# Side-chain replacements in a nanobody against a Microcystis DUF2513 protein

The target is a DUF2513 domain-containing protein from the cyanobacterium Microcystis aeruginosa, and the sequence used here may be just one domain of it.

Target sequence: MRRNIDLIRLILLDLEKEIEVDLSSYSDNEVNYHKALLIEAGLLDGNVHYPSTHKTDIPDLVIINRITWEGHEFLDKARSDTVWNKAKSLVKEKGLSLSMDIVKISLGEAVKILFHSFV

Starting nanobody (VHH): QVQLQESGGGLVQPGGSLRLSCSASGSGLIIKSGGWYRQALGKQRELVANIQKNGSTYYIDSVKGRFTISRDNAKNMVYLQMNSLKPEDTAVYFCNANARILSKRRGLDNYWGQGTQVTVSS

Backbone model:
Amino acid sequence: MRRNIDLIRLILLDLEKEIEVDLSSYSDNEVNYHKALLIEAGLLDGNVHYPSTHKTDIPDLVIINRITWEGHEFLDKARSDTVWNKAKSLVKEKGLSLSMDIVKISLGEAVKILFHSFV
Amino acid sequence: QVQLQESGGGLVQPGGSLRLSCSASGSGLIIKSGGWYRQALGKQRELVANIQKNGSTYYIDSVKGRFTISRDNAKNMVYLQMNSLKPEDTAVYFCNANARILSKRRGLDNYWGQGTQVTVSS
Repeated sequence: MRRNIDLIRLILLDLEKEIEVDLSSYSDNEVNYHKALLIEAGLLDGNVHYPSTHKTDIPDLVIINRITWEGHEFLDKARSDTVWNKAKSLVKEKGLSLSMDIVKISLGEAVKILFHSFV
Repeated sequence: QVQLQESGGGLVQPGGSLRLSCSASGSGLIIKSGGWYRQALGKQRELVANIQKNGSTYYIDSVKGRFTISRDNAKNMVYLQMNSLKPEDTAVYFCNANARILSKRRGLDNYWGQGTQVTVSS
């Protein structure tokens, strides 16, 4: 399944907020796949279950316990549409492979660029 | 403080039915997902069923077709209807909930009940 970084952000926002983020345009398989990626990346704490009937990288159940400290720090940057859109632009502009490490780096760089700070 | 309280456990004959209830108490509490786990004597705790906030359900194979999980969002309740009970269903059943406390900005956490005994014997 292709990674969708916008869905990663929406899942975290949905877990953080009282008001549900609308995820109805995404299948349960897409949501579960991305929840598992977030757990693997250490942004969520939870448990992943896979079907026993066939080999797949798509979970049939993901149980979320909490957003981790690292997940909250990610969200503190990713919550801003301005920062998020800049970070996505940096990933696309540089032709980088999509990974959680690249997204995290791009978020940090976007914050620096938008505050006109060179460290 | 969030408290989960199970009820509805007991002794039942094989083929019988029980309905477990889980009540979540706490000011400003919203259940995001609910689940039931069980632990038989000498065994590790295992997932039995889960229900997501969108209503999607999950069951382990050994209980499919016999157990039904449901929730009542207005009452902060999660239920497990257990039909066609077998001796191997004997265990302590624990309610589990991932829930948010509205008064806390980072109030999402995972909570457990104290457990209720279900015994299936002739």

The site on the target combines helix, loop and strand. It takes in a helical stretch from Asp14 to Glu16, the loop after it including Lys17 and Glu20, the helical residues Asp28 and Lys35, and strand residues His49 and Asp60 through Arg66. Both chains are numbered sequentially, with no antibody numbering scheme.

All the structures and outcomes described here are computed, and none is measured. Each design is made from the current lead, initially the starting nanobody, and is compared with it.

## 1. S56R

Ser56, in the nanobody's CDR2, hydrogen-bonds to target Asp28. Our model suggests that S56R leaves recognition of the target about the same, so the starting nanobody remains the current lead. The arginine lies against Asp28 and forms a salt bridge with it. Exchanging a short hydrogen bond for an ion pair may gain little once a long, flexible side chain has to be ordered and partly stripped of water.

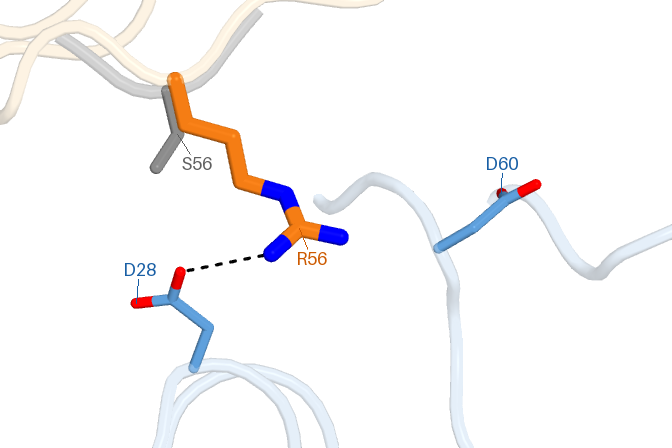
S56R near target Asp28 and Asp60, with the old side chain gray, the new one orange and target residues blue. Each close-up shows one of several predicted models, with close polar atoms joined by dashes; only those that persist from model to model count as bonds in the text.

## 2. K32Y

Lys32, in CDR1, hydrogen-bonds to the backbone of target Lys17. With K32Y, predicted binding increases, and this design becomes the current lead.

The tyrosine gives up that bond and rests on target Leu15. Elsewhere, nanobody Arg100 settles against target Lys17 and nanobody Leu108 shifts from target Leu15 to Ile64, while the nanobody loses its packing on target Glu20 and His72. An aromatic ring probably suits Leu15 better than a charged side chain does, though the rearrangement may also contribute.

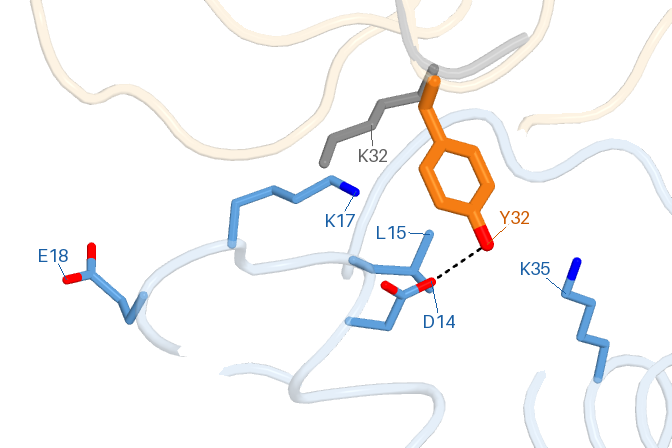
K32Y with target Asp14, Leu15, Lys17, Glu18 and Lys35.

## 3. G107L

Gly107, in CDR3, has no consistent contact with the target. When G107L is modeled, the complex is destabilized, and the glycine stays. The leucine only grazes target His72. That is little return for giving up glycine's backbone freedom, which the loop may need in order to place its neighboring residues.

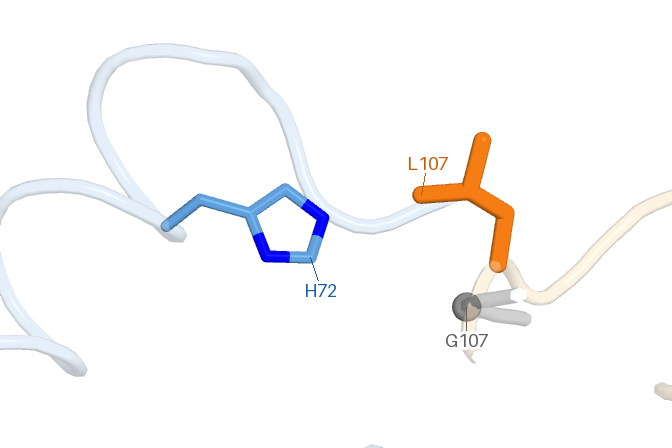
G107L beside target His72.

## 4. N50L

Asn50, in CDR2, sits against target Leu61. N50L severely undermines the predicted interaction and is dropped. The variant has no reliable placement on the target, so there are no new contacts to interpret. Leucine against leucine looks attractive, but the asparagine's flat, polar amide may fit this spot, or support the nanobody's own structure, in a way a branched hydrocarbon cannot.

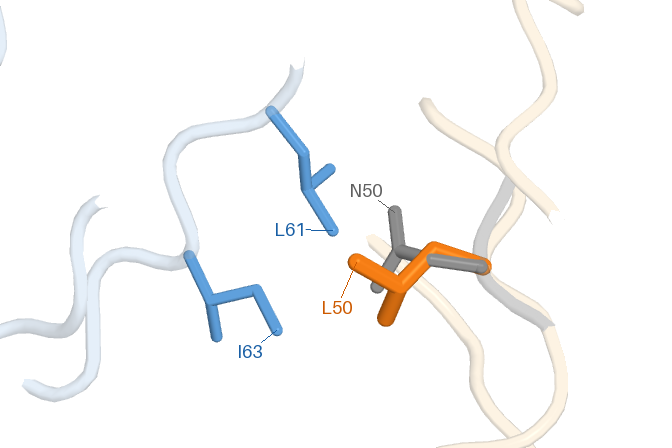
N50L laid onto the earlier design's pose, with target Leu61 and Ile63.

## 5. N110L

Asn110, in CDR3, makes only glancing contact with target Asn65. With N110L, binding drops in the model, and the current lead stands. The leucine lies more fully against Asn65, and nanobody Leu108 regains target Leu15, so the contacts alone do not explain the loss. Possibly a nonpolar side chain is a poor neighbor for the Asn65 amide, which needs water or another polar partner.

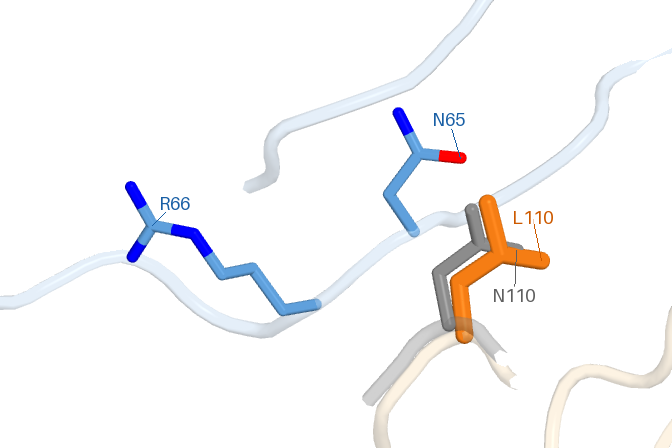
N110L with target Asn65 and Arg66.

## 6. N50M

The current lead still has Asn50 resting on target Leu61. Our model suggests that N50M greatly hinders recognition of the target, and the asparagine is kept. Again no dependable binding pose emerges. Methionine is unbranched and flexible, so leucine's branching is unlikely to be the whole problem. Both replacements add bulk and remove the amide, and either change could be responsible.

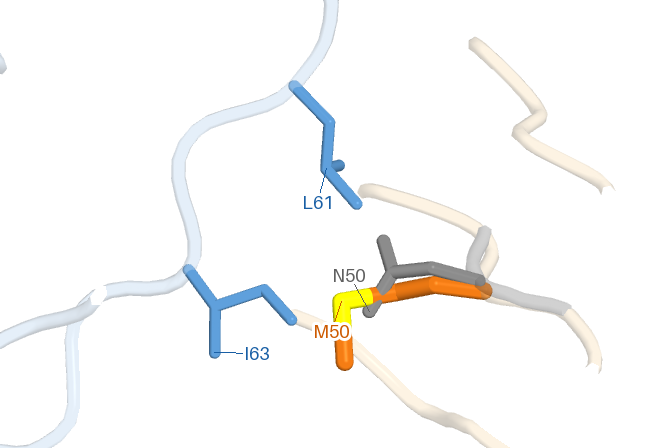
N50M superimposed on the earlier design's pose, with target Leu61 and Ile63.

## 7. D109Y

Asp109, in CDR3, brushes target Asn65 in the current lead, and in the starting complex it forms a salt bridge with target Arg66. The predicted effect of D109Y is weaker binding, so it is not carried forward.

The tyrosine does no more than brush Asn65 either. Nanobody Leu47 and Arg106 recover contacts with target His49 and His72, respectively, without making up the difference. Removing a negative charge near Arg66 is a plausible cost, and the ring finds little surface to cover in return.

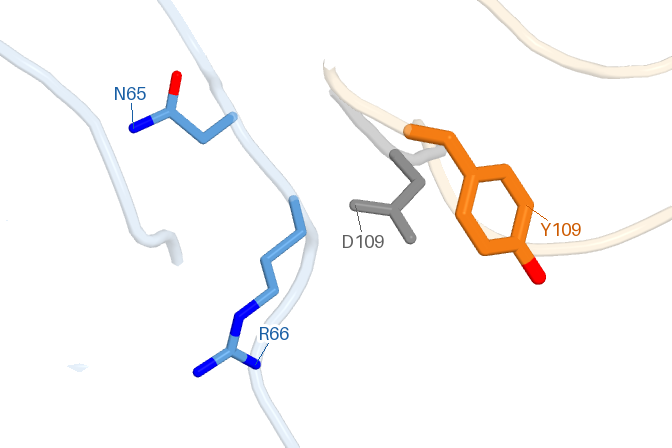
D109Y with target Asn65 and Arg66.

## 8. N98R

Asn98, in CDR3, hydrogen-bonds to the backbone of target Ile64. When N98R is modeled, the complex is strongly destabilized, and the current lead is unchanged. The variant cannot be placed on the target with confidence. A residue that reaches the target's backbone with so short a side chain probably has little room for a long, charged one.

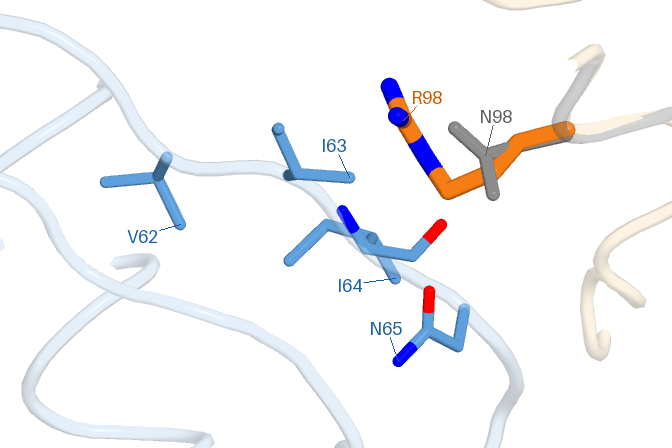
N98R laid onto the earlier design's pose, with target Val62, Ile63, Ile64 and Asn65.

## 9. Q52D

Gln52, in CDR2, hydrogen-bonds to the backbone of target Val62. Q52D badly undermines the modeled interaction, and the glutamine stays.

The aspartate makes no persistent target contact. Nanobody Asn54 and Ser56 also lose their hydrogen bonds to target Asp28, although nanobody Leu47 picks up target His49. Aspartate is shorter than glutamine and cannot donate a hydrogen bond when charged, so it probably fails to hold the strand and lets this part of CDR2 slip.

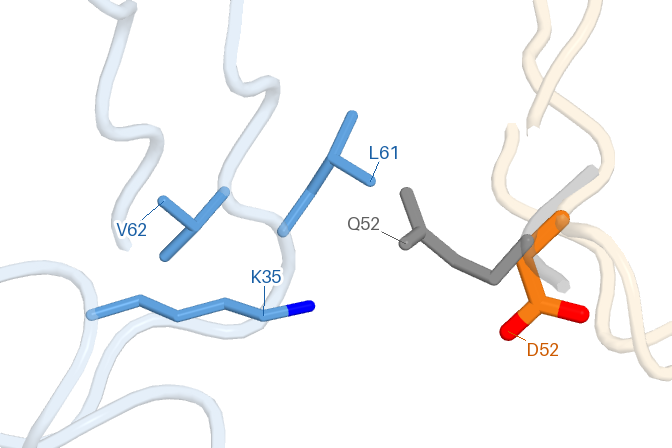
Q52D with target Lys35, Leu61 and Val62.

## 10. I101D

Ile101, in CDR3, has no consistent contact with the target. With I101D, binding rises in the model, and this design, which also carries K32Y, becomes the current lead.

The aspartate does not engage the target either. The gains appear farther along the loop, where Leu108 meets target Leu15 and Asp109 forms a backbone-to-backbone hydrogen bond with target Asn65. The effect seems indirect: the aspartate may favor a loop shape that presents these residues better, but the contacts do not show how.

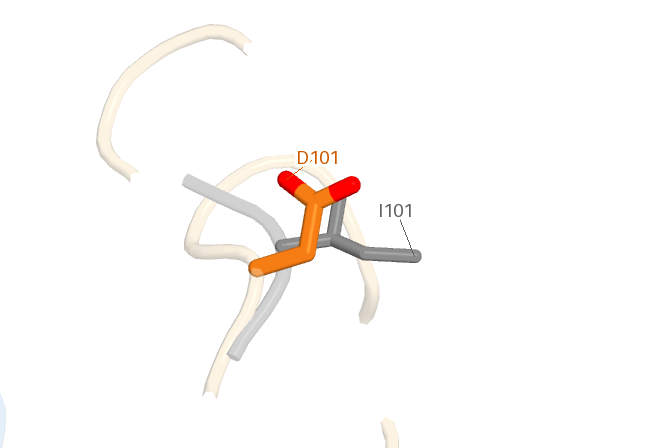
I101D, with no target residue close enough to be drawn.

## 11. N98Y

In the current lead, nanobody Asn98 lies against target Ile64. Our model suggests that N98Y severely hinders recognition of the target, and it is set aside. As with arginine, no trustworthy pose is found. Tyrosine is neutral, so charge cannot explain both results, and the simplest reading is that both side chains are too large for the space beside the strand.

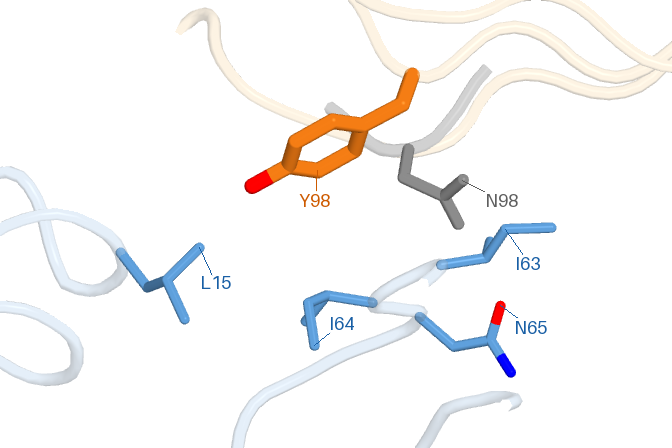
N98Y with target Leu15, Ile63, Ile64 and Asn65.

## 12. K53D

Lys53, in CDR2, forms a salt bridge with target Asp14 and lies along target Glu20. For K53D, the computed change in binding is a decrease, so the lysine remains.

The aspartate finds a salt bridge with target Lys17, and nanobody Arg100 gains one with target Glu18. However, the new carboxylate also sits close to that of Asp14. Turning an attraction into a repulsion there probably outweighs the new pairings.

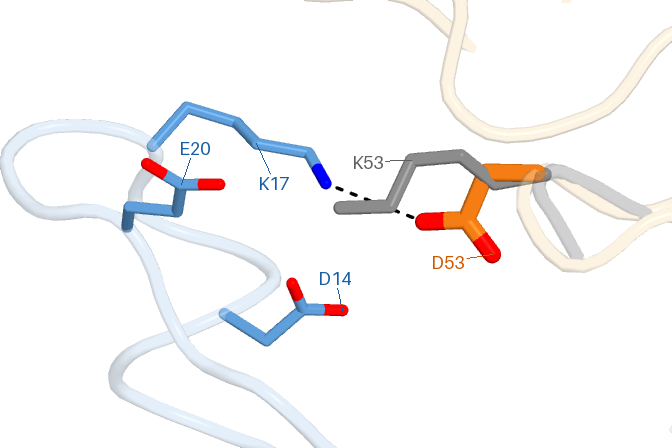
K53D with target Asp14, Lys17 and Glu20.

## 13. R100W

Arg100, in CDR3, hydrogen-bonds to the backbone of target Glu16 and Lys17. When R100W is modeled, the complex is stabilized, and this design becomes the current lead, with K32Y and I101D retained.

The tryptophan hydrogen-bonds to the backbone of target Leu15 and packs against both Leu15 and Lys17. An indole offers a hydrogen-bond donor and a broad nonpolar face, so it can satisfy the backbone while covering the surface around it. That combination likely explains the gain, perhaps helped by removing a positive charge near Lys17.

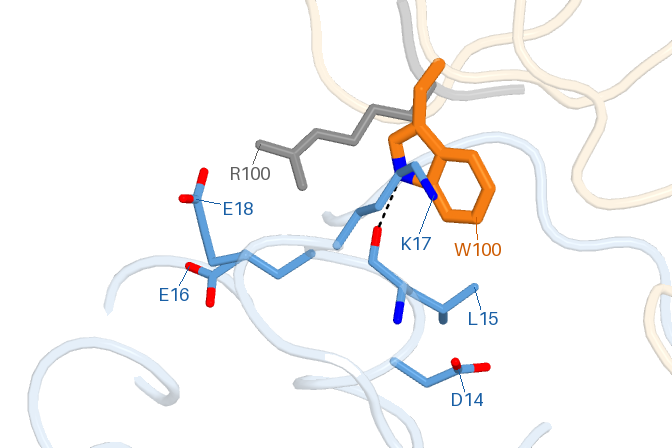
R100W with target Asp14, Leu15, Glu16, Lys17 and Glu18.

## 14. Y58N

Tyr58, in CDR2, lies across target Asp60 and Leu61. Y58N greatly undermines the predicted interaction and is not kept. The asparagine hydrogen-bonds to the backbone of Asp60 and still touches Leu61, but the nanobody shifts on the target. The ring's broad surface probably helps set the binding orientation, a job that a small amide cannot take over even with a new hydrogen bond.

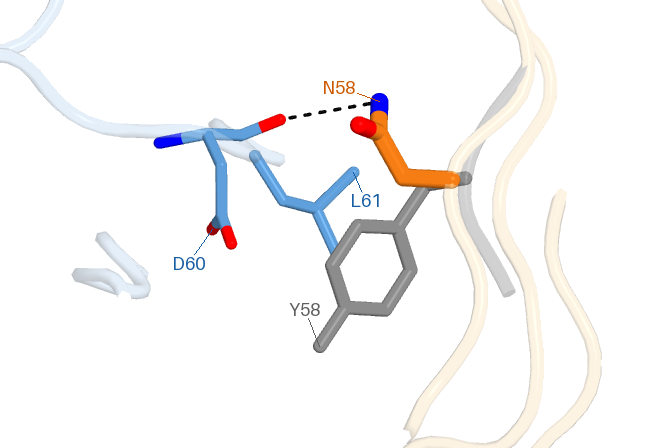
Y58N with target Asp60 and Leu61.

## 15. I30R

Ile30, in CDR1, only just reaches target Lys17. With I30R, modeled binding holds roughly steady, and the current lead stands. The arginine lies more closely against Lys17, but this brings positively charged residues together. Any benefit from the added contact may be offset by that, or this peripheral position may simply matter little.

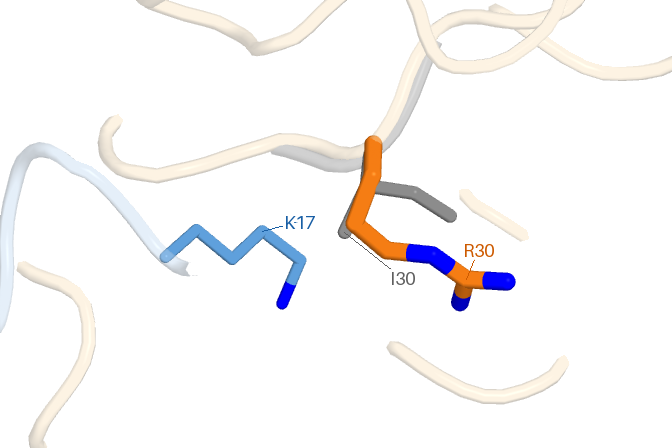
I30R beside target Lys17.

## 16. Y58F

Nanobody Tyr58 still covers target Asp60 and Leu61 in the current lead. Our model suggests that Y58F has little effect on recognition of the target, and the tyrosine is retained. Phenylalanine rests on the same target residues. Taken with Y58N, this suggests that the ring does the work here and the hydroxyl is dispensable.

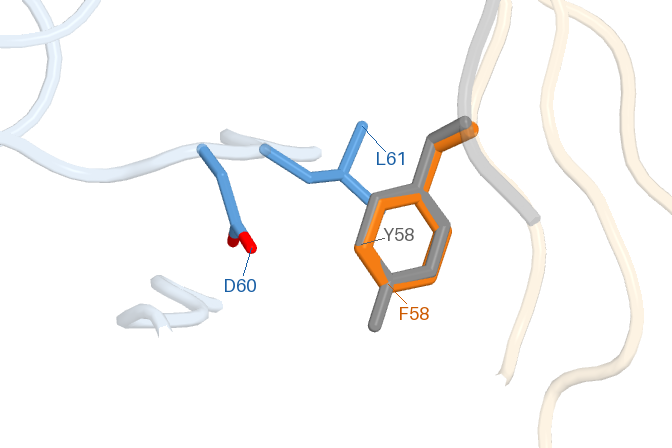
Y58F with target Asp60 and Leu61.

## 17. N98L

Nanobody Asn98 continues to rest on target Ile64. For N98L, predicted binding is about the same, so the current lead keeps its asparagine.

The leucine contacts both Ile64 and Asn65 of the target, while nanobody Leu108 loses them. Nanobody Tyr32 exchanges its hydrogen bond to target Lys35 for bonding and packing with Asp14, and nanobody Leu47 meets target Ile63. These exchanges apparently balance. Leucine is close to asparagine in size and shape, which fits the idea of a confined space and suggests that the amide is not essential.

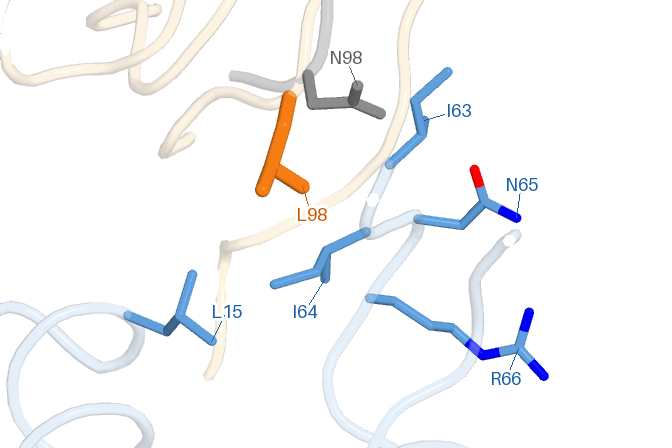
N98L with target Leu15, Ile63, Ile64, Asn65 and Arg66.

## 18. N98D

The starting point is again nanobody Asn98 against target Ile64. When N98D is modeled, the complex is strongly destabilized, and the replacement is dropped.

The aspartate still touches Ile64, but nanobody Leu108 loses target Asn65 and Arg66, and nanobody Asp109 loses its backbone bond to Asn65. Size cannot be the difficulty this time. A carboxylate is probably costly to bury beside Ile64, loosening CDR3 from the strand. Together, the variants at this position point to a compact, uncharged residue.

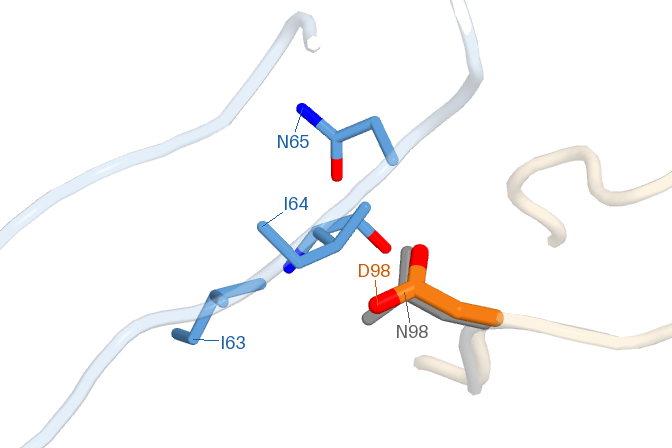
N98D with target Ile63, Ile64 and Asn65.

## The final design and what the target favors

The best design overall is design 13, K32Y/I101D/R100W. Its predicted binding is far better than that of the starting nanobody, and its interface is modeled with confidence.

Final sequence: QVQLQESGGGLVQPGGSLRLSCSASGSGLIIYSGGWYRQALGKQRELVANIQKNGSTYYIDSVKGRFTISRDNAKNMVYLQMNSLKPEDTAVYFCNANAWDLSKRRGLDNYWGQGTQVTVSS

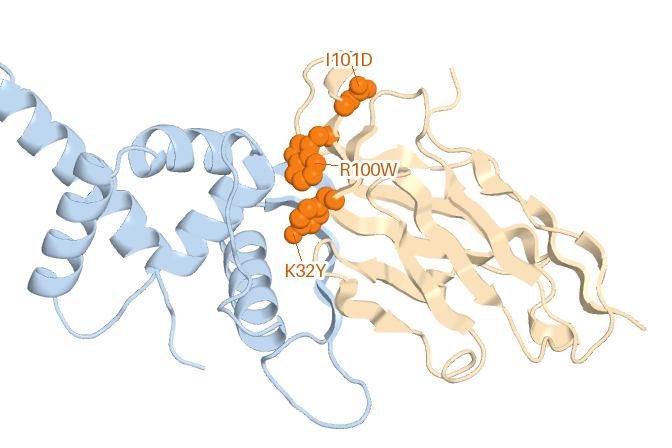
The whole final complex, with the target pale blue, the nanobody pale orange and the side chains that differ from the start as orange spheres.

Around target Leu15, the predictions favor aromatic side chains that can also hydrogen-bond. Nanobody Tyr32 covers Leu15 and bonds to target Lys35, while nanobody Trp100 covers Leu15 and Lys17 and bonds to the Leu15 backbone. Target Asp14 favors a positive partner at nanobody position 53. Target Asp28 is served by hydrogen bonds from nanobody Asn54 and Ser56, with no predicted advantage to arginine at 56.

Along the target's strand, the predictions favor a close fit. Asp60 and Leu61 want an aromatic ring at nanobody position 58, either tyrosine or phenylalanine. Nanobody Asn50 and Gln52 are best kept, and position 98, facing target Ile64, needs something compact and neutral, such as asparagine or leucine. Nanobody Leu108, Asp109 and Asn110 hold the stretch from Ile64 to Arg66 through packing, a backbone hydrogen bond and a salt bridge between Asp109 and Arg66. Aspartate at 101 and glycine at 107 are also favored, probably through their influence on the shape of CDR3.

The models argue against large or charged side chains at nanobody position 98, leucine or methionine at 50, aspartate at 52 or 53, and losing the ring at 58. They also disfavor the larger, less polar residues tried at 107, 109 and 110. On this target, an extra contact or salt bridge does not by itself mean stronger predicted binding, so each replacement has to be judged with the neighboring contacts it preserves or disturbs.